The target is the protein component of ribonuclease P from Tsuneonella, part of the enzyme that trims the 5′ leader from precursor tRNA. Its site spans helix, strand and loop, with hydrophobic side chains set among many arginines.

Target sequence: MTVQTIRKRADFLAANRGVRVARPGFILLAHPNGGRGKRFGITVTKRVGNAVVRNRMKRRFRELLRDALPSEGLADHDHVLIGRDGGIERDFSALREELGVALARAAKGQGDPPRRRARNR

Starting sequence of the 87-residue helical minibinder: EEEEVDETIKEASRRLKEAVKSKDLEGYKEAMSRLVEAAAKSRNERIRETVFILADLAAEDVEDNEDGFSDLLEATLIALDQLEELQ

All structures and binding outcomes are computed, not measured. Each variant edits the binder and is compared with the reference, the best design so far.

The first variant combines p.Asp56Glu, p.Leu57Val and p.Asp67Glu, and its predicted binding is stronger than that of the starting design. In helix 3, the longer Glu56 still rests against target Thr43 and adds a salt bridge to target Lys58. Val57 keeps its contacts with target Arg9 and Phe12 but leaves target Leu13, which binder Leu54 now meets. Position 67 makes no lasting contact either way. The new bridge plausibly helps, although no edit is isolated. All three carry forward.

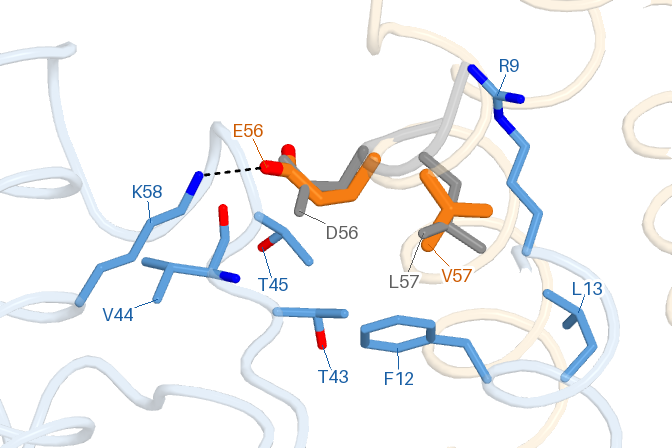
Edits p.Leu57Val and p.Asp56Glu near target Arg9, Phe12, Thr43 and Lys58, with old side chains gray, new ones orange and target residues blue. Each close-up shows one of several predicted models, with close polar atoms joined by dashes; the text goes by what most predictions agree on, which may be fewer bonds.

With p.Phe52Asp, predicted affinity rises. The helix 3 phenylalanine lies against target Thr45 and Arg47; aspartate keeps the former contact and forms a salt bridge with the latter. Binder Ile53 also gains contact with target Asn16. A complementary charge appears to suit this arginine better than an aromatic ring, and the variant becomes the reference.

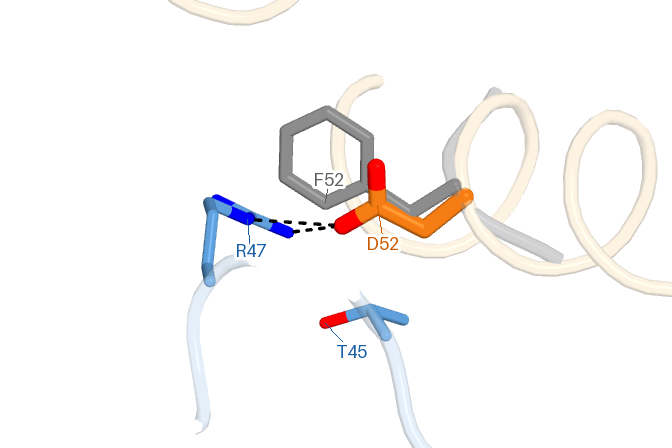
Edit p.Phe52Asp with target Thr45 and Arg47.

For p.Gln87Leu, modelling gives greatly impaired binding. The terminal glutamine only grazes target Arg117, and leucine finds no stable partner. Elsewhere, binder Glu45, Glu49 and Thr50 lose their respective contacts with target Arg20, Ile27 and Asn16. The local change does not readily explain so large a loss, and the edit is dropped.

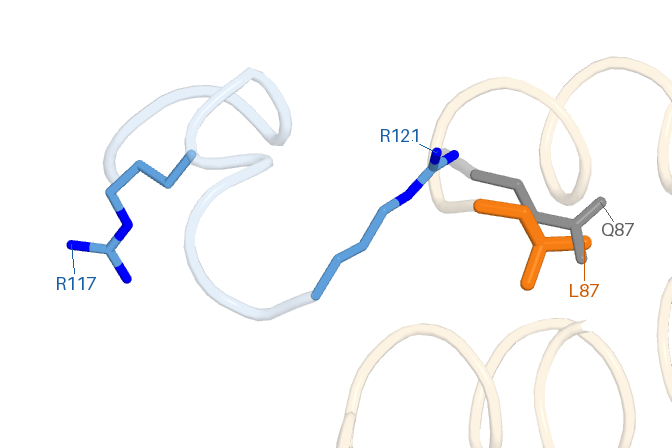
Edit p.Gln87Leu with target Arg117 and Arg121.

Carrying p.Arg46Tyr, p.Leu72Asp and p.Glu84Trp, the binder is predicted to bind far more loosely. It cannot be placed reliably, so its new contacts are unknown. In the reference, Arg46 lies against target Arg20 and Arg115 and hydrogen-bonds to the backbone of target Pro113, while Leu72 and Glu84 make little or no contact. Losing the arginine's interactions may contribute. The reference stands.

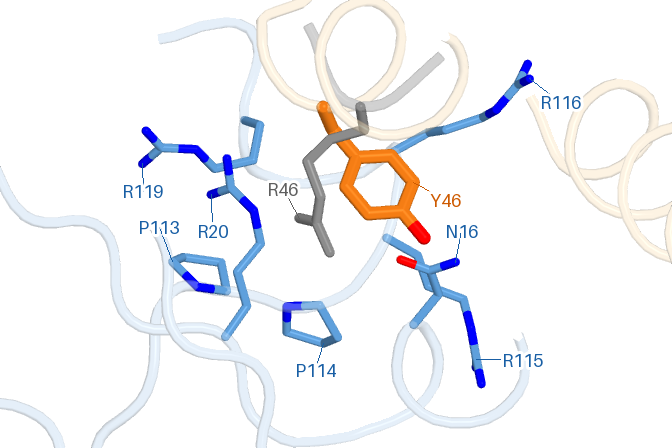
Edit p.Arg46Tyr with target Arg20, Pro113 and Arg115.

The expected outcome of p.Lys10Thr, p.Glu49Val and p.Glu84Tyr is essentially no change in binding. Positions 10 and 84 stay off the interface. Val49 gives up a salt bridge to target Arg20 and only brushes target Asn16, Ile27 and Ile82. A new bridge from binder Glu45 to target Arg84 may compensate. The edits are not retained.

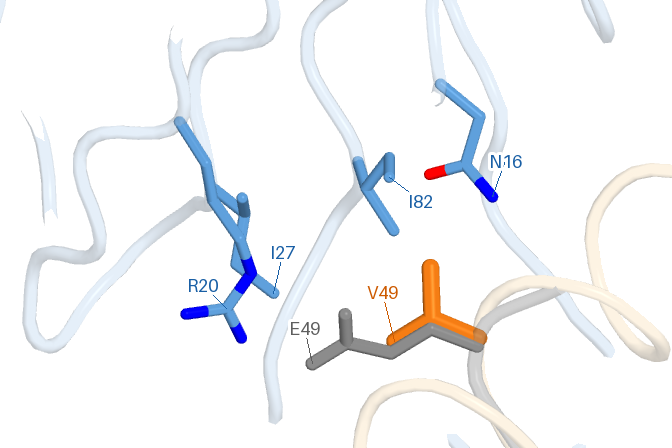
Edit p.Glu49Val with target Asn16, Arg20, Ile27 and Ile82.

Computationally, the binder with p.Arg46Asp, p.Arg48Tyr and p.Val57Ile compares very unfavorably with the reference. Asp46 and Tyr48 remove positive charges near target Arg20 and Arg47, but Asp46 loses the hydrogen bond to target Pro113. Ile57 keeps valine's partners. Despite new bonds to target Arg115 and Thr45, helix 3 loses links to target Arg20, Ile27 and Asn16. Relieving repulsion is apparently insufficient in this combination, which is discarded.

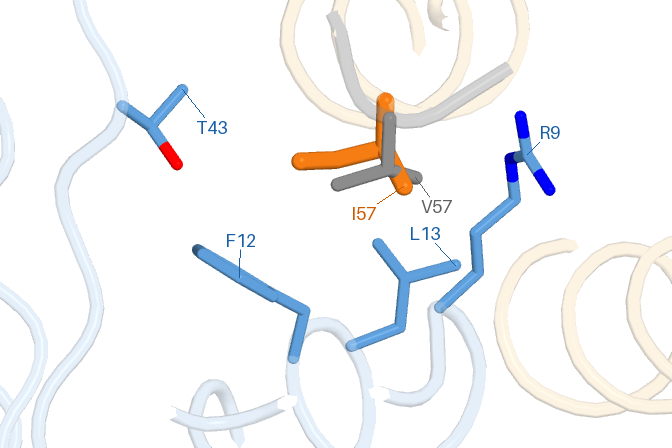
Edit p.Val57Ile with target Arg9, Phe12, Leu13 and Thr43.

The p.Ile53Phe variant has weaker predicted binding than the reference. Isoleucine sits against target Leu13, Asn16 and Ile82, and the ring additionally reaches target Phe12, Leu29, Thr43 and Val80. However, binder Glu45 loses target Arg20, and binder Glu49 loses target Ile27. The extra bulk may fill this hydrophobic patch at its neighbors' expense, and Ile53 stays.

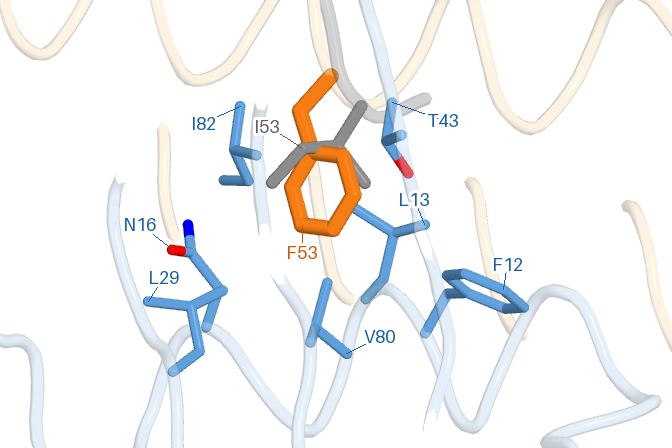
Edit p.Ile53Phe with target Phe12, Leu13, Leu29, Val80 and Ile82.

With p.Leu54Glu, p.Ala79Asn and p.Glu85His, computed affinity falls sharply, and no dependable bound arrangement emerges. In the reference, Ala79 rests on target Leu13, Leu54 skims it, and Glu85 pairs with target Arg17. Polar groups beside that leucine and the loss of an acid could both be costly. None of the edits is kept.

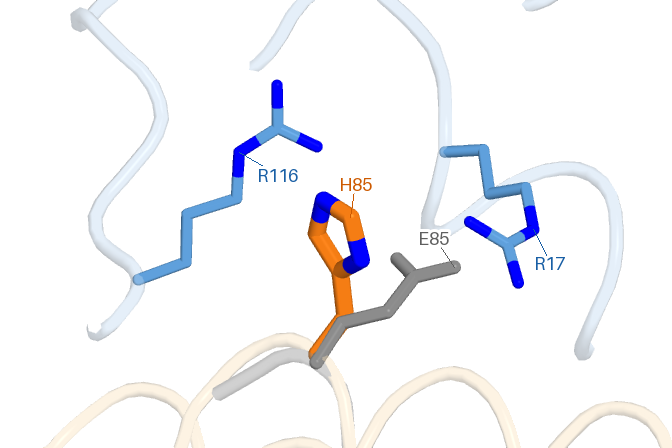
Edit p.Glu85His, overlaid on the reference pose, with target Arg17 and Arg116.

Modelling of p.Glu45Arg, p.Glu49Asn and p.Val57Ala indicates severely impaired binding. Both salt bridges to target Arg20 disappear: Arg45 brings like charge near it and target Arg84, while Asn49 offers it a neutral hydrogen bond. Ala57 no longer reaches target Phe12, and binder Asp71 loses its bond to the backbone of target Arg9. Charge and packing effects cannot be separated here, and the reference is unchanged.

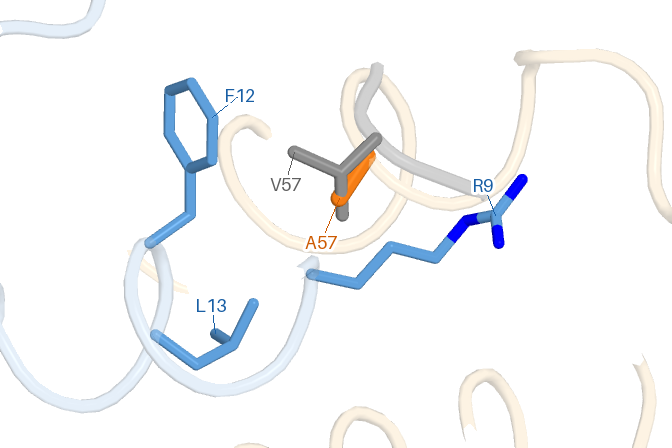
Edit p.Val57Ala with target Arg9, Phe12 and Leu13.

Given p.Arg48Asp, p.Leu54Ile and p.Glu85Asp, the binder is expected to hold the target much more loosely. Locally, little explains this: Asp48 turns repulsion from target Arg47 into a salt bridge, Ile54 still skims target Leu13, and Asp85 still pairs with target Arg17. The cost may lie elsewhere, as binder Glu45, Glu49 and Thr50 lose their respective contacts with target Arg20, Ile27 and Asn16. The variant is set aside.

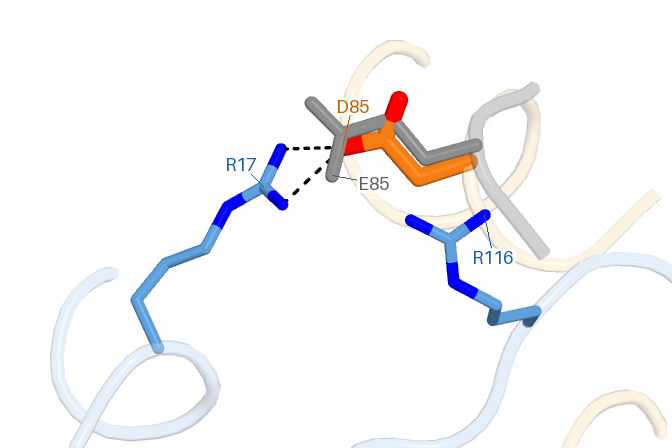
Edit p.Glu85Asp with target Arg17 and Arg116.

The predicted result of p.Asp6Arg, p.Asp71Glu and p.Ile78Gly is a loss in binding. Arg6, in helix 1, forfeits the salt bridge to target Arg117. In helix 4, Glu71 keeps its bridge to target Arg9 but loses aspartate's hydrogen bonds to the target backbone at Arg9 and Ala10, suggesting that length matters alongside charge. Gly78 has no side chain to cover target Ala10 and Leu13. The reference remains.

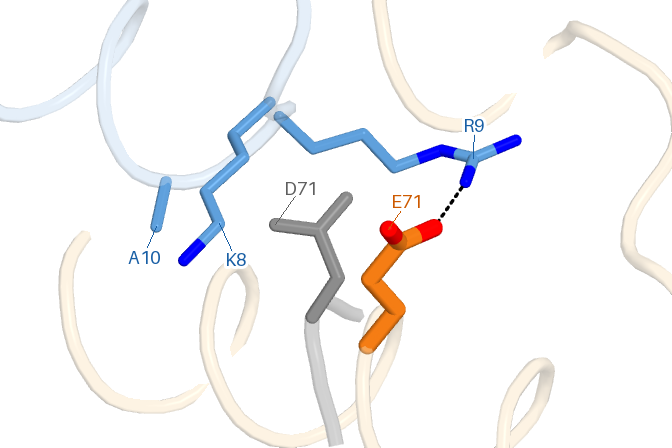
Edit p.Asp71Glu with target Lys8, Arg9 and Ala10.

In the computation, p.Glu74Lys, p.Ile78Pro and p.Gln87Leu together make binding far less favorable. Lys74 leaves target Ala10, Pro78 leaves target Ala10 and Leu13, and Leu87 has no partner. Binder Asp61 and Asp71 also lose hydrogen bonds to target Arg9. Proline may distort helix 4, but p.Gln87Leu alone already causes a large loss. All three are dropped.

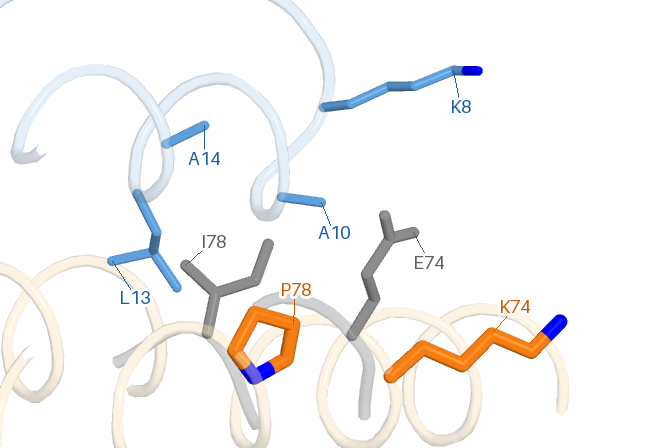
Edits p.Ile78Pro and p.Glu74Lys with target Lys8, Ala10, Leu13 and Ala14.

Assessed alone, p.Val57Ile gives much weaker predicted binding than the reference. Isoleucine keeps target Arg9 and Phe12 and adds target Leu13, yet binder Asp71 loses its hydrogen bond to the target Arg9 backbone. The larger side chain may disturb how the binder seats around that arginine, and could account for much of the earlier loss in combination. Val57 is retained.

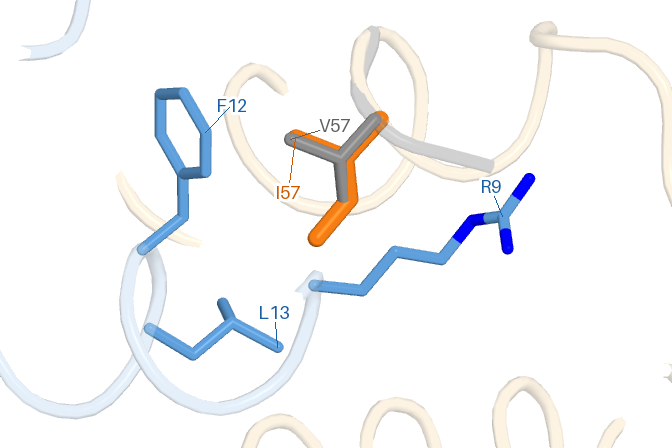
Edit p.Val57Ile with target Arg9, Phe12 and Leu13.

With p.Gln82Ile, modelled affinity falls. This helix 4 position still touches target Arg17, but isoleucine cannot reproduce glutamine's hydrogen bonds to target Asn16 and the target Leu13 backbone. Binder Thr50 and Ile53 also lose target Asn16. The amide seems to support a small polar network, and Gln82 stays.

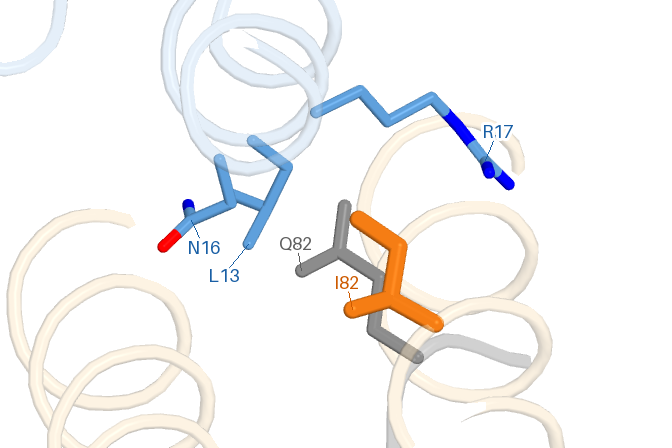
Edit p.Gln82Ile with target Leu13, Asn16 and Arg17.

For p.Thr50Ile, p.Ile78Val and p.Gln82Glu, the prediction is impaired binding. Ile50 touches target Asn16 without threonine's hydrogen bond, and Val78 exchanges target Ala10 for Ala14. Glu82 gains a salt bridge to target Arg17 but loses glutamine's hydrogen bonds. Binder Glu74 gains a bridge to target Lys8, while binder Asp71 releases the target Arg9 backbone. The added charge pairs apparently do not cover these losses, and the reference holds.

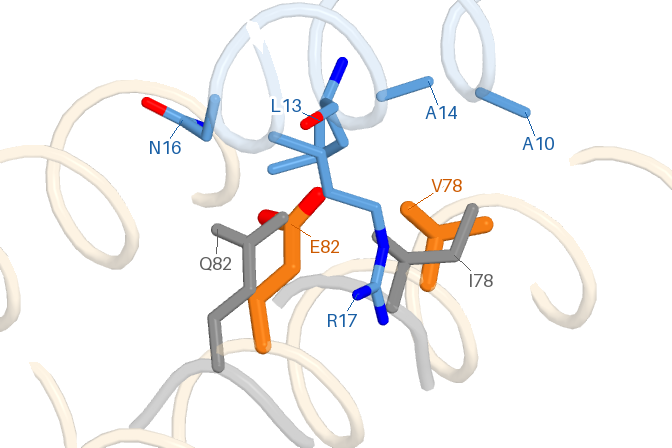
Edits p.Gln82Glu and p.Ile78Val with target Ala10, Leu13, Ala14, Asn16 and Arg17.

Bearing p.Glu49Phe, the binder is predicted to bind more loosely. The ring keeps target Ile27 and adds target Ile82, but cannot form a salt bridge with target Arg20. Valine also lacks that bridge and is tolerated in combination, so ring bulk or the absence of a compensating bridge may matter. The edit is not adopted.

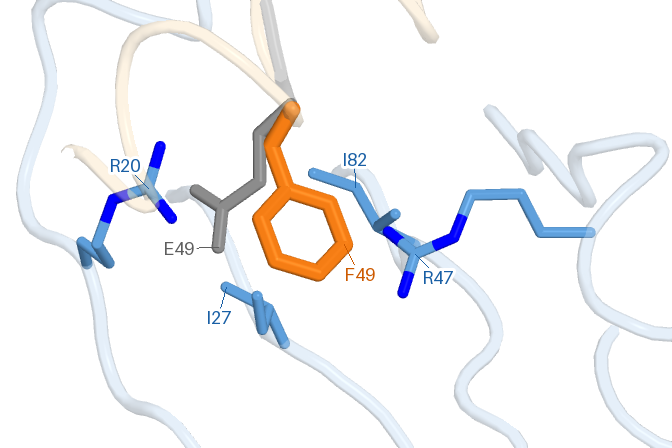
Edit p.Glu49Phe with target Arg20, Ile27, Arg47 and Ile82.

The best design overall is the second variant, carrying p.Phe52Asp, p.Asp56Glu, p.Leu57Val and p.Asp67Glu. It is predicted to bind far better than the starting design, and its interface is modelled with confidence.

Final sequence: EEEEVDETIKEASRRLKEAVKSKDLEGYKEAMSRLVEAAAKSRNERIRETVDILAEVAAEDVEDNEEGFSDLLEATLIALDQLEELQ

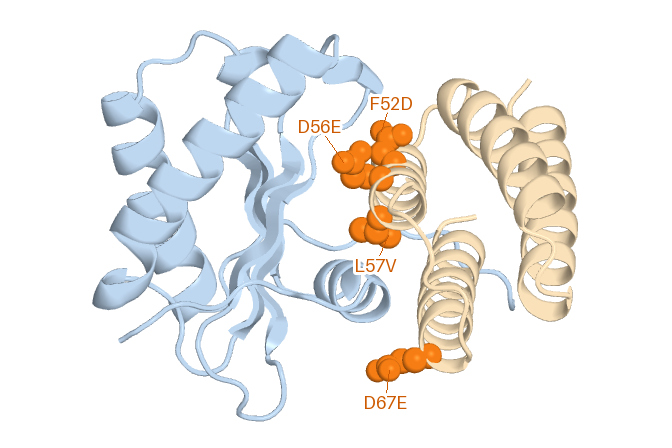
The final complex, with the target pale blue, the binder pale orange and side chains that differ from the start as orange spheres.

The predictions favor a binder whose helices 3 and 4 surround a closely fitted hydrophobic center with acids. Binder Asp52, facing target Arg47, has the clearest individual support. Binder Glu45 and Glu49 pair with target Arg20, Glu56 with target Lys58, Asp71 with target Arg9, and Glu85 with target Arg17. At the center, the binder's aliphatic Ile53, Val57, Ile78 and Ala79 cover target Ala10, Phe12, Leu13 and Ile82. Hydrogen bonding is favored from binder Thr50 and Gln82 to target Asn16, and from the short Asp71 to the target backbone.

The predictions disfavor enlarging binder positions 53 and 57, phenylalanine at 49, isoleucine at 82 and leucine at 87. Combined edits argue more tentatively against replacing binder Arg46, placing a positive charge at 45, making 54 and 79 polar, or putting glycine or proline at 78. Added contacts seem to help predicted binding only when the existing hydrogen bonds and salt bridges survive.